# Side-chain requirements for a minibinder against a pilus formation domain

The site considered here posed a problem of mixed chemistry: its methionine, phenylalanine and isoleucine side chains lay among polar and acidic residues, many of them in loops. A binder had to cover the nonpolar groups without stripping water from polar ones and leaving them unpaired. The target was a pilus formation protein N-terminal domain-containing protein from Sphingobacteriaceae, and the binder was a helical protein of 83 residues.

Target sequence: MRKFNTIAFLALAATLVFSCSKPVDSDCPKDRFCTTEFRMIGIGFTDKQGAPTAIQDQSVILVRTGDTIKSMSNAVVNTIPGAFIVVDDSYTEKLMEAGDDIKVTATSVATKQTKSTVIKVSGGRCACHIRKVSGAEKVAFD

Starting binder sequence: DDPEAKEAINDIVALRAKLTGNPLPPPFTEKEKNPKIRKLNKRMIKLWQKYKEAKRKGDKKALKKVEKEFKKLAKEAKKELEQ

All structures and binding outcomes were computed predictions, and none was measured. Each trial made replacements in the best binder so far, termed the reference.

## Trial 1

N10→W, V13→H and R56→Y were made together. In helix 1, N10 had hydrogen-bonded to the backbone of target M72, N74 and A75, and V13 had rested on target M40; R56, in helix 2, had no regular partner. The replacements were predicted to weaken binding greatly. No reliable pose emerged, perhaps because the new rings fitted poorly, although no one replacement could be blamed.

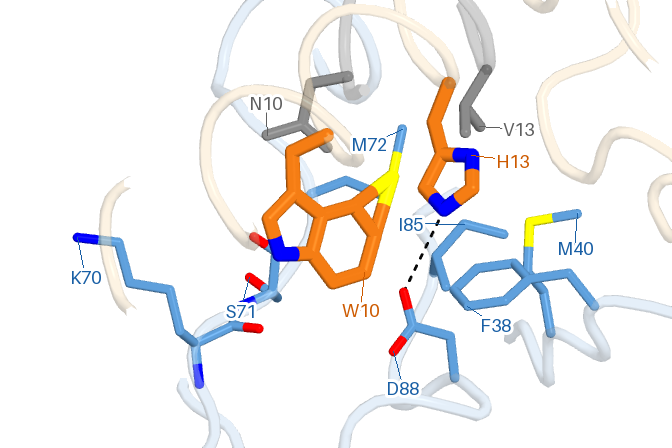
N10→W and V13→H, with old side chains gray, new ones orange, and target residues, including F38, M40 and M72, blue. The close-ups each come from a single predicted structure, whose polar contacts are dashed; the discussion ignores those that don't recur across predictions.

## Trial 2

N10→H alone altered the asparagine bonded to that target loop. The predicted call was enhanced binding, and the variant became the reference. H10 kept the backbone bond to target M72 and the packing against S73 and A75, while binder A14 and A17 gained contacts with target T79 and I80, respectively. These gains may have outweighed the lost hydrogen bonds.

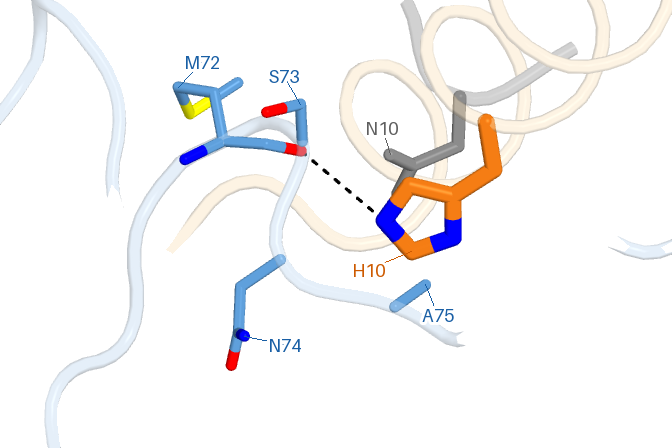
N10→H beside target M72, S73, N74 and A75.

## Trial 3

I45→L moved the branch point of a helix 2 side chain lying against target T36 and E37. Predicted affinity turned out lower. Leucine kept both partners and also reached target F38, so the contacts did not explain the decline.

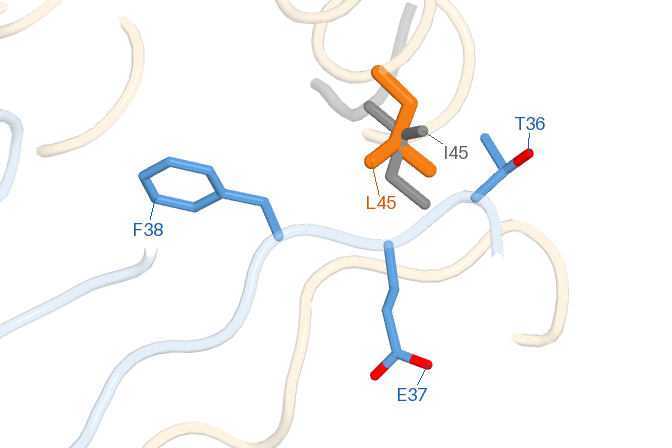
I45→L beside target T36, E37 and F38.

## Trial 4

Q49→R added a charge at a helix 2 position with no persistent target contact. The prediction suggested much poorer binding. R49 only grazed target T36, while binder H10 and A14 lost their hydrogen bonds to target M72 and T79, implying an indirect disturbance of helix 1.

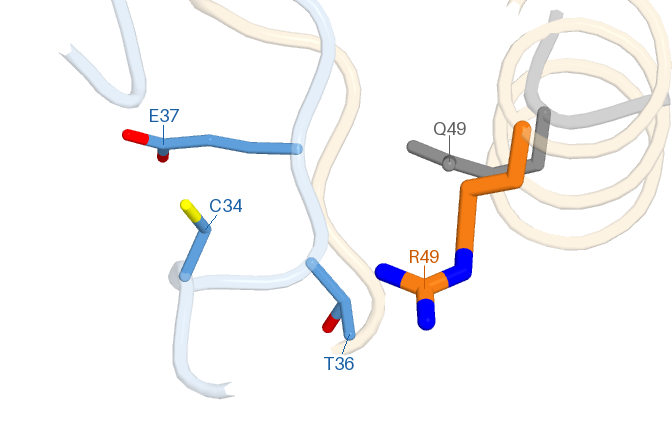
Q49→R near target C34, T36 and E37.

## Trial 5

H10→Q was combined with T29→G in the binder loop and N41→D in helix 2. H10 had bonded to the target M72 backbone, T29 had brushed target T36 and E37, and N41 had no regular partner. The likely effect, as computed, was much stronger binding, and all three were carried forward.

Q10 preserved the histidine's contacts, as a flexible amide can, while G29 and D41 made no lasting ones. Binder I9, P23 and L24 gained packing against target F38, V77 and M40, respectively, although binder K6 and A14 lost hydrogen bonds. Better nonpolar coverage was a plausible cause, but no single replacement could be credited.

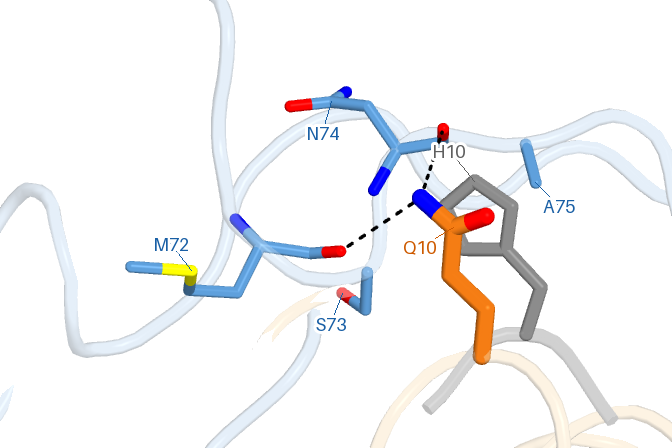
H10→Q beside target M72, S73, N74 and A75.

## Trial 6

K18→R, G21→L and N22→Q altered helix 1 and the following loop. K18 had lightly touched target T79, and the other two target I80. Relative to the reference, predicted binding was sharply reduced. The variant could not be placed reliably; losing glycine's backbone freedom was one possible reason.

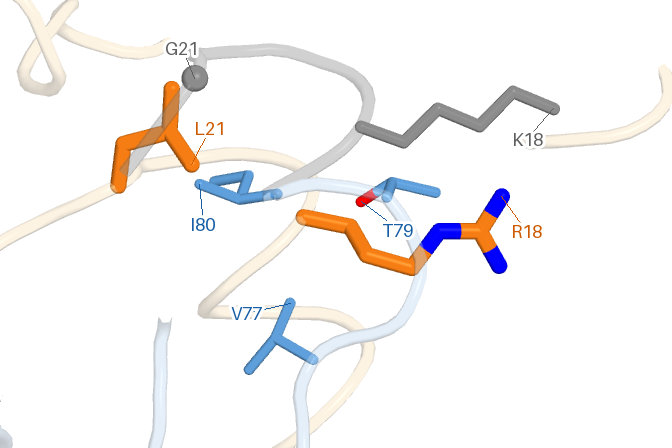
G21→L and K18→R, overlaid on the reference pose, near target V77, T79 and I80.

## Trial 7

I37→V shortened a helix 2 residue with no lasting target contact. It greatly weakened modelled binding. V37 likewise had no partner, but binder I9, V13 and P23 lost packing against target F38, I85 and V77, despite gains elsewhere. The missing methyl group may have altered the binder's internal packing.

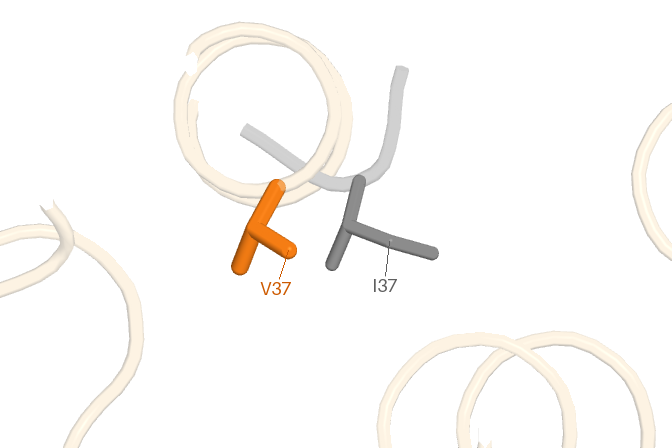
I37→V, with no target residue near enough to be drawn.

## Trial 8

I37→V, I45→L and Q49→R were joined by E67→K in helix 3. I45 had lain against target T36 and E37, Q49 had grazed T36, and the others had no regular partners. Here the prediction called for enhanced binding, and all four entered the reference.

L45 additionally reached target F38, and binder A5 met target M72; R49 remained marginal, and V37 and K67 made no sustained contact. Three of these replacements had been unfavorable alone, two on an earlier reference, so their effects apparently depended on context. E67→K was not isolated.

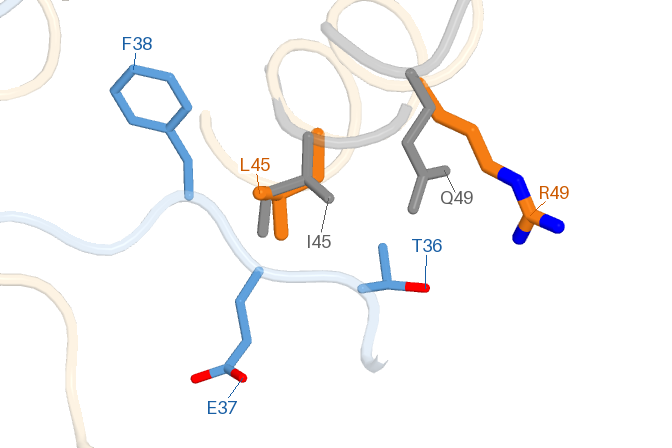
I45→L and Q49→R beside target T36, E37 and F38.

## Trial 9

E4→Y, G29→S, M44→L and W48→Y were introduced together. In helix 2, M44 had contacted target F38, and W48 target F38, M72 and S90; E4 and G29 lacked regular partners. Computed affinity turned out much lower. The pose shifted, L44 left target F38, Y48 left target S90, and binder Q10 lost its bond to target M72. The shorter side chains probably filled this region less well.

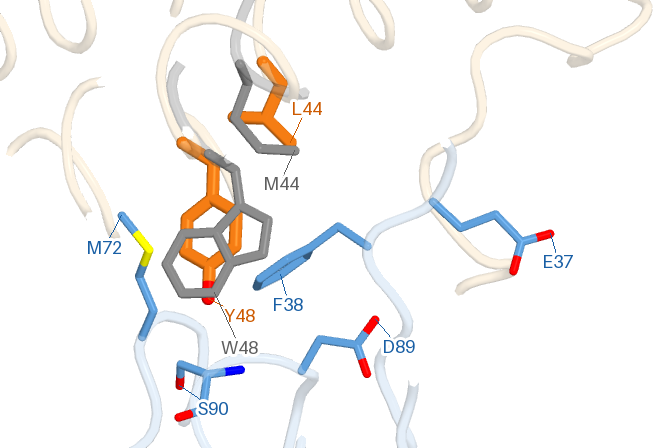
W48→Y and M44→L with target F38, M72, D89 and S90.

## Trial 10

This trial combined F28→K, L45→Y, W48→R and R56→N. F28, in the binder loop, had lain against target T35 and E37, L45 and W48 had shared target F38, and R56 had brushed target D25. Modelling suggested far poorer binding and gave no dependable pose. Exchanging two aromatic rings for charges plausibly removed needed nonpolar surface.

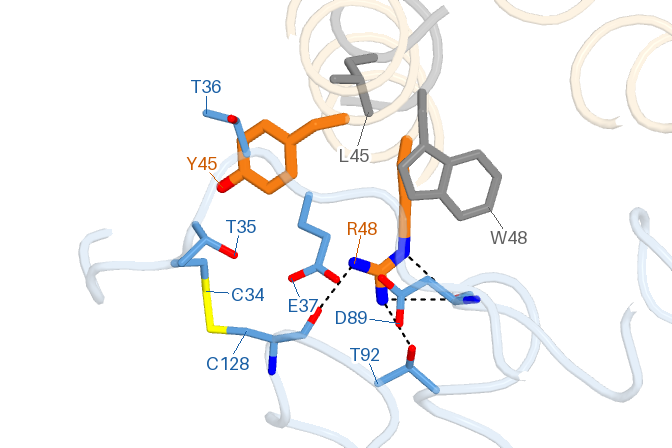
W48→R and L45→Y near target T35, T36, E37 and D89.

## Trial 11

K18→S, G21→I and K57→Q were made together. K18 and G21 had skimmed target T79 and I80, while K57, in helix 2, had no regular partner. The expected effect was much weaker binding. No pose was convincing; a β-branched residue may have strained the loop, but the loss of K18 confounded that interpretation.

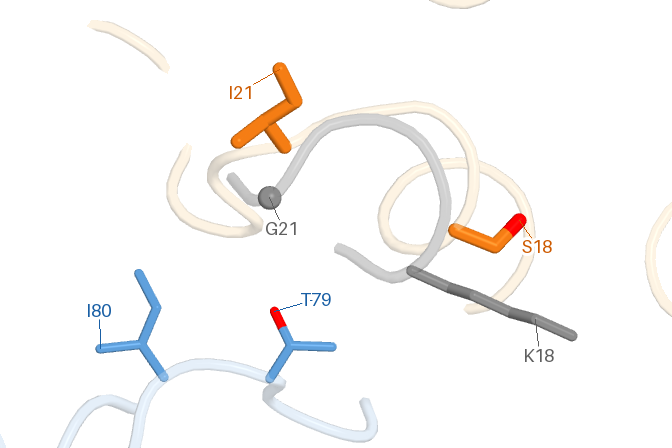
G21→I and K18→S near target T79 and I80.

## Trial 12

E4→Y and K31→D, at positions without lasting target contacts, accompanied M44→A and L45→V, whose original side chains had both touched target F38. Against the reference, the variant greatly reduced predicted binding. Neither A44 nor V45 reached that ring, and binder L24 lost target M40 and I85, consistent with poorer burial of nonpolar surface.

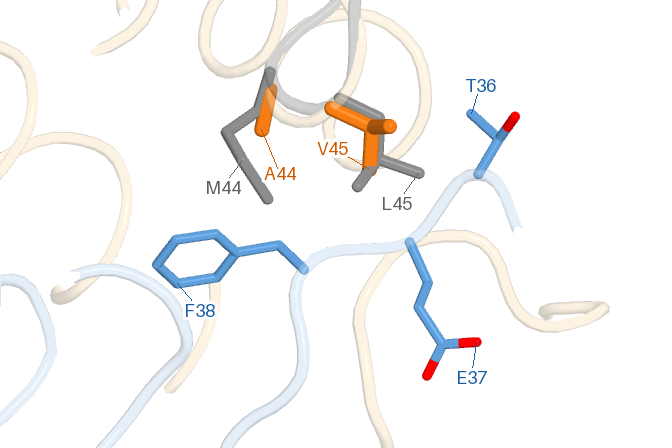
L45→V and M44→A beside target T36, E37 and F38.

## Trial 13

Q10→F removed an amide that had bonded to the backbone of target M72 and N74 and lain against S73. The replacement weakened predicted binding. F10 contacted only target A75, and its inability to hydrogen-bond to the backbone was the likely reason.

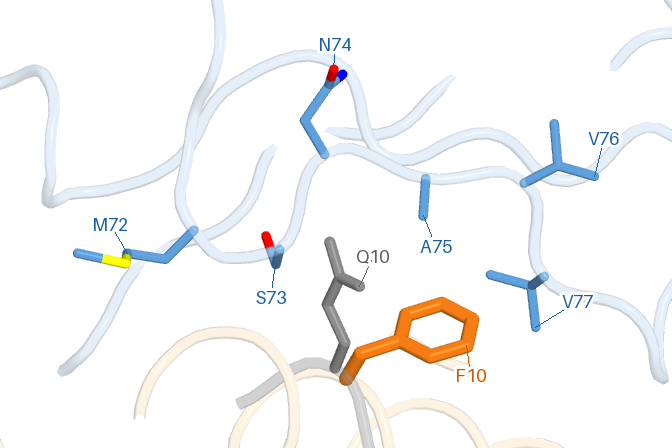
Q10→F beside the target segment from M72 to V77.

## Trial 14

M44→V, K52→E, R56→H and K57→R all fell in helix 2. M44 had rested on target F38, K52 and R56 had grazed target C128 and D25, and K57 had no regular partner. The predicted call was greatly reduced binding. Without a trustworthy pose, shorter reach at position 44 and less positive charge near acidic target residues remained only possible explanations.

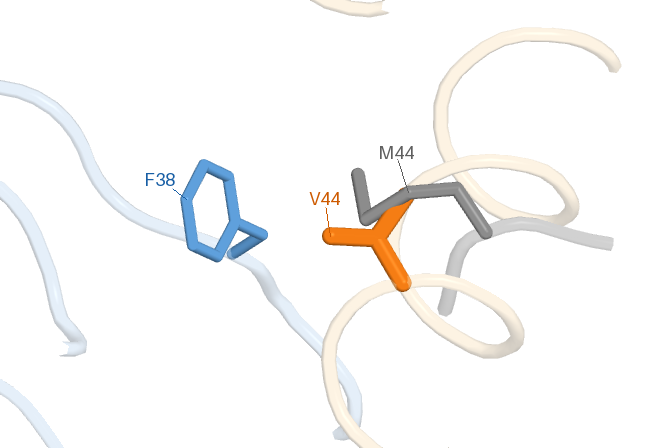
M44→V beside target F38.

## Trial 15

A5→I and I9→F in helix 1 were combined with L45→N. A5 had touched target M72, I9 target F38, M72 and S73, and L45 target T36, E37 and F38. Modelled affinity turned out far lower. Each new residue kept those partners, but the pose shifted and binder Y51 lost target M72. Added bulk may have displaced the binder, and asparagine offered less nonpolar surface.

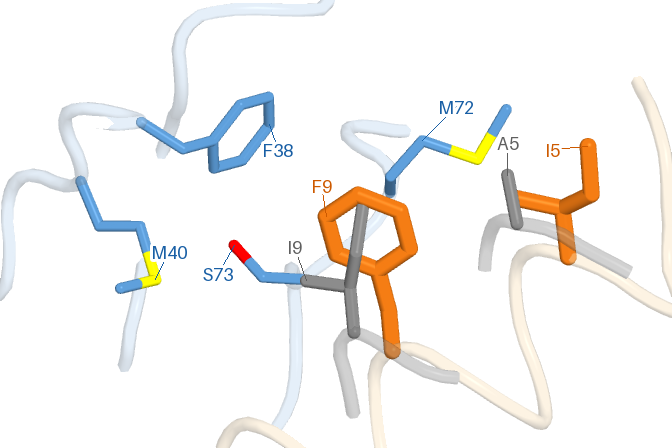
I9→F and A5→I with target F38, M40, M72 and S73.

## Trial 16

G29→S, L45→A, W48→Y and K52→R were tested together. G29 had no regular partner, L45 and W48 had both met target F38, and K52 had skimmed target C128. The calculation suggested much poorer binding. Y48 gained a hydrogen bond to the target D89 backbone and R52 a salt bridge with target E93, but the pose shifted, and binder A45, V13 and A17 lost target F38, I85 and I80, respectively. The polar gains apparently did not repay the lost packing.

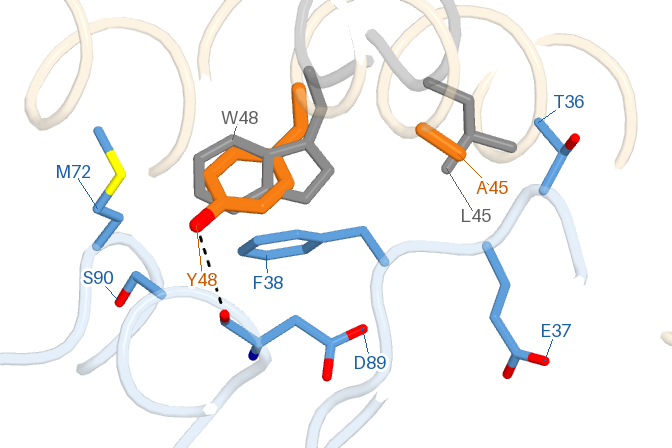
W48→Y and L45→A with target T36, F38, M72 and D89.

## Trial 17

K18→L alone replaced the helix 1 lysine that had lightly touched target T79. The likely effect, by prediction, was far weaker binding, and no reliable pose was found. So faint a contact did not explain this, although the result suggested that replacing K18 could have contributed in trials 6 and 11.

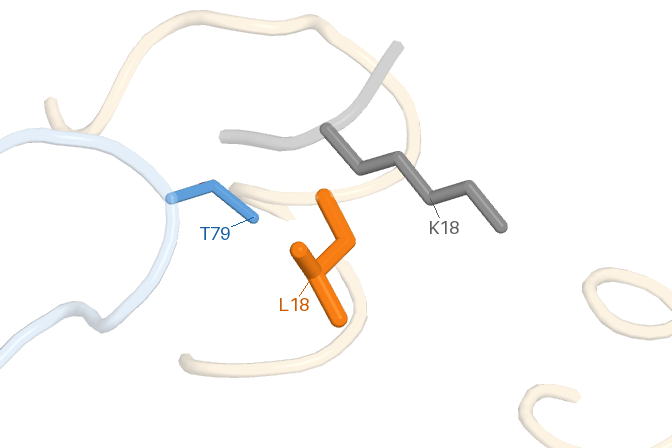
K18→L, overlaid on the reference pose, near target T79.

## Trial 18

I9→M, M44→V and W48→V changed residues surrounding target F38, and R56→S changed one that had brushed target D25. Relative to the reference, computed binding was greatly reduced. In a shifted pose, M9 lost target F38, V48 lost target M72, and binder Q10 lost its bond to the latter. Valine was probably too small to span the surface that tryptophan had covered, though its effect was not isolated.

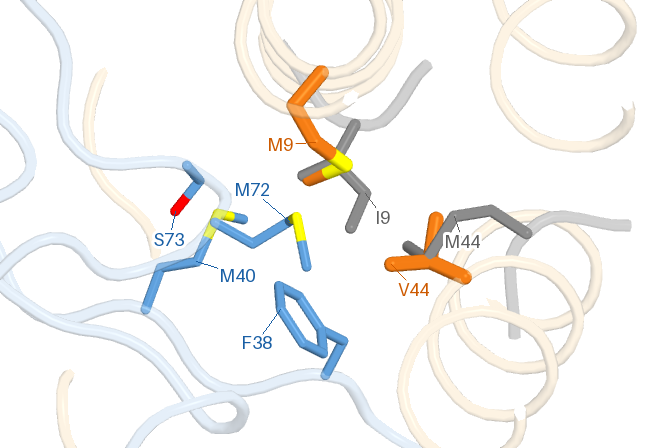
I9→M and M44→V with target F38, M40, M72 and S73.

## Trial 19

A17→H, P23→R, F28→Y and M44→A were combined. A17 had contacted target I80, P23 target V77 and I80, F28 target T35 and E37, and M44 target F38. The set greatly weakened predicted binding. The binder adopted a different pose, with H17 against target M72, I80, A83 and I85, Y28 against target R131, and R23 disengaged. Enlarging alanine and removing a rigid proline may have disfavored the earlier fit.

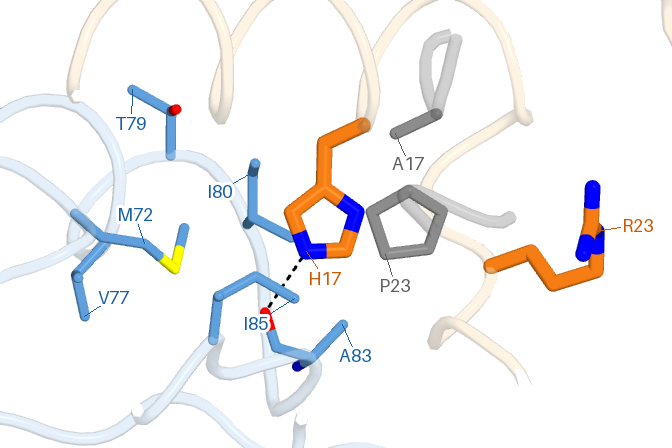
A17→H and P23→R with target M72, V77, I80, A83 and I85.

## The final design and the preferences of the site

The best design was that of trial 8, predicted to bind far better than the start, with a confidently modelled interface. It carried N10→Q, T29→G, I37→V, N41→D, I45→L, Q49→R and E67→K.

Final binder sequence: DDPEAKEAIQDIVALRAKLTGNPLPPPFGEKEKNPKVRKLDKRMLKLWRKYKEAKRKGDKKALKKVKKEFKKLAKEAKKELEQ

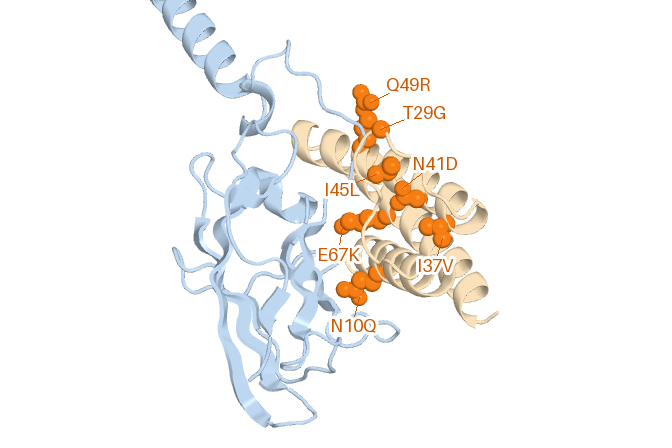
The final complex, with the target pale blue, the binder pale orange, and side chains differing from the start as orange spheres.

The predictions favored nonpolar coverage of target F38 and M72, supplied by binder A5 and I9, the long M44, the aliphatic L45, and the aromatic W48 and Y51. Beside this, compact nonpolar side chains at binder V13, A17, P23, L24 and P25 covered target M40, V77, I80 and I85, while binder F28 lay against target T35 and E37. Position 10 was best served by a side chain able to hydrogen-bond to the target loop backbone, such as glutamine or histidine.

The predictions disfavored phenylalanine at position 10 and the loss of K18. Variants that shortened M44, replaced W48, enlarged G21 or made position 45 small or polar also fared poorly, although these replacements were tested only in combination. Overall, the modelled site favored keeping its nonpolar residues covered and its loop backbone paired, and new polar contacts did not compensate when that packing was lost.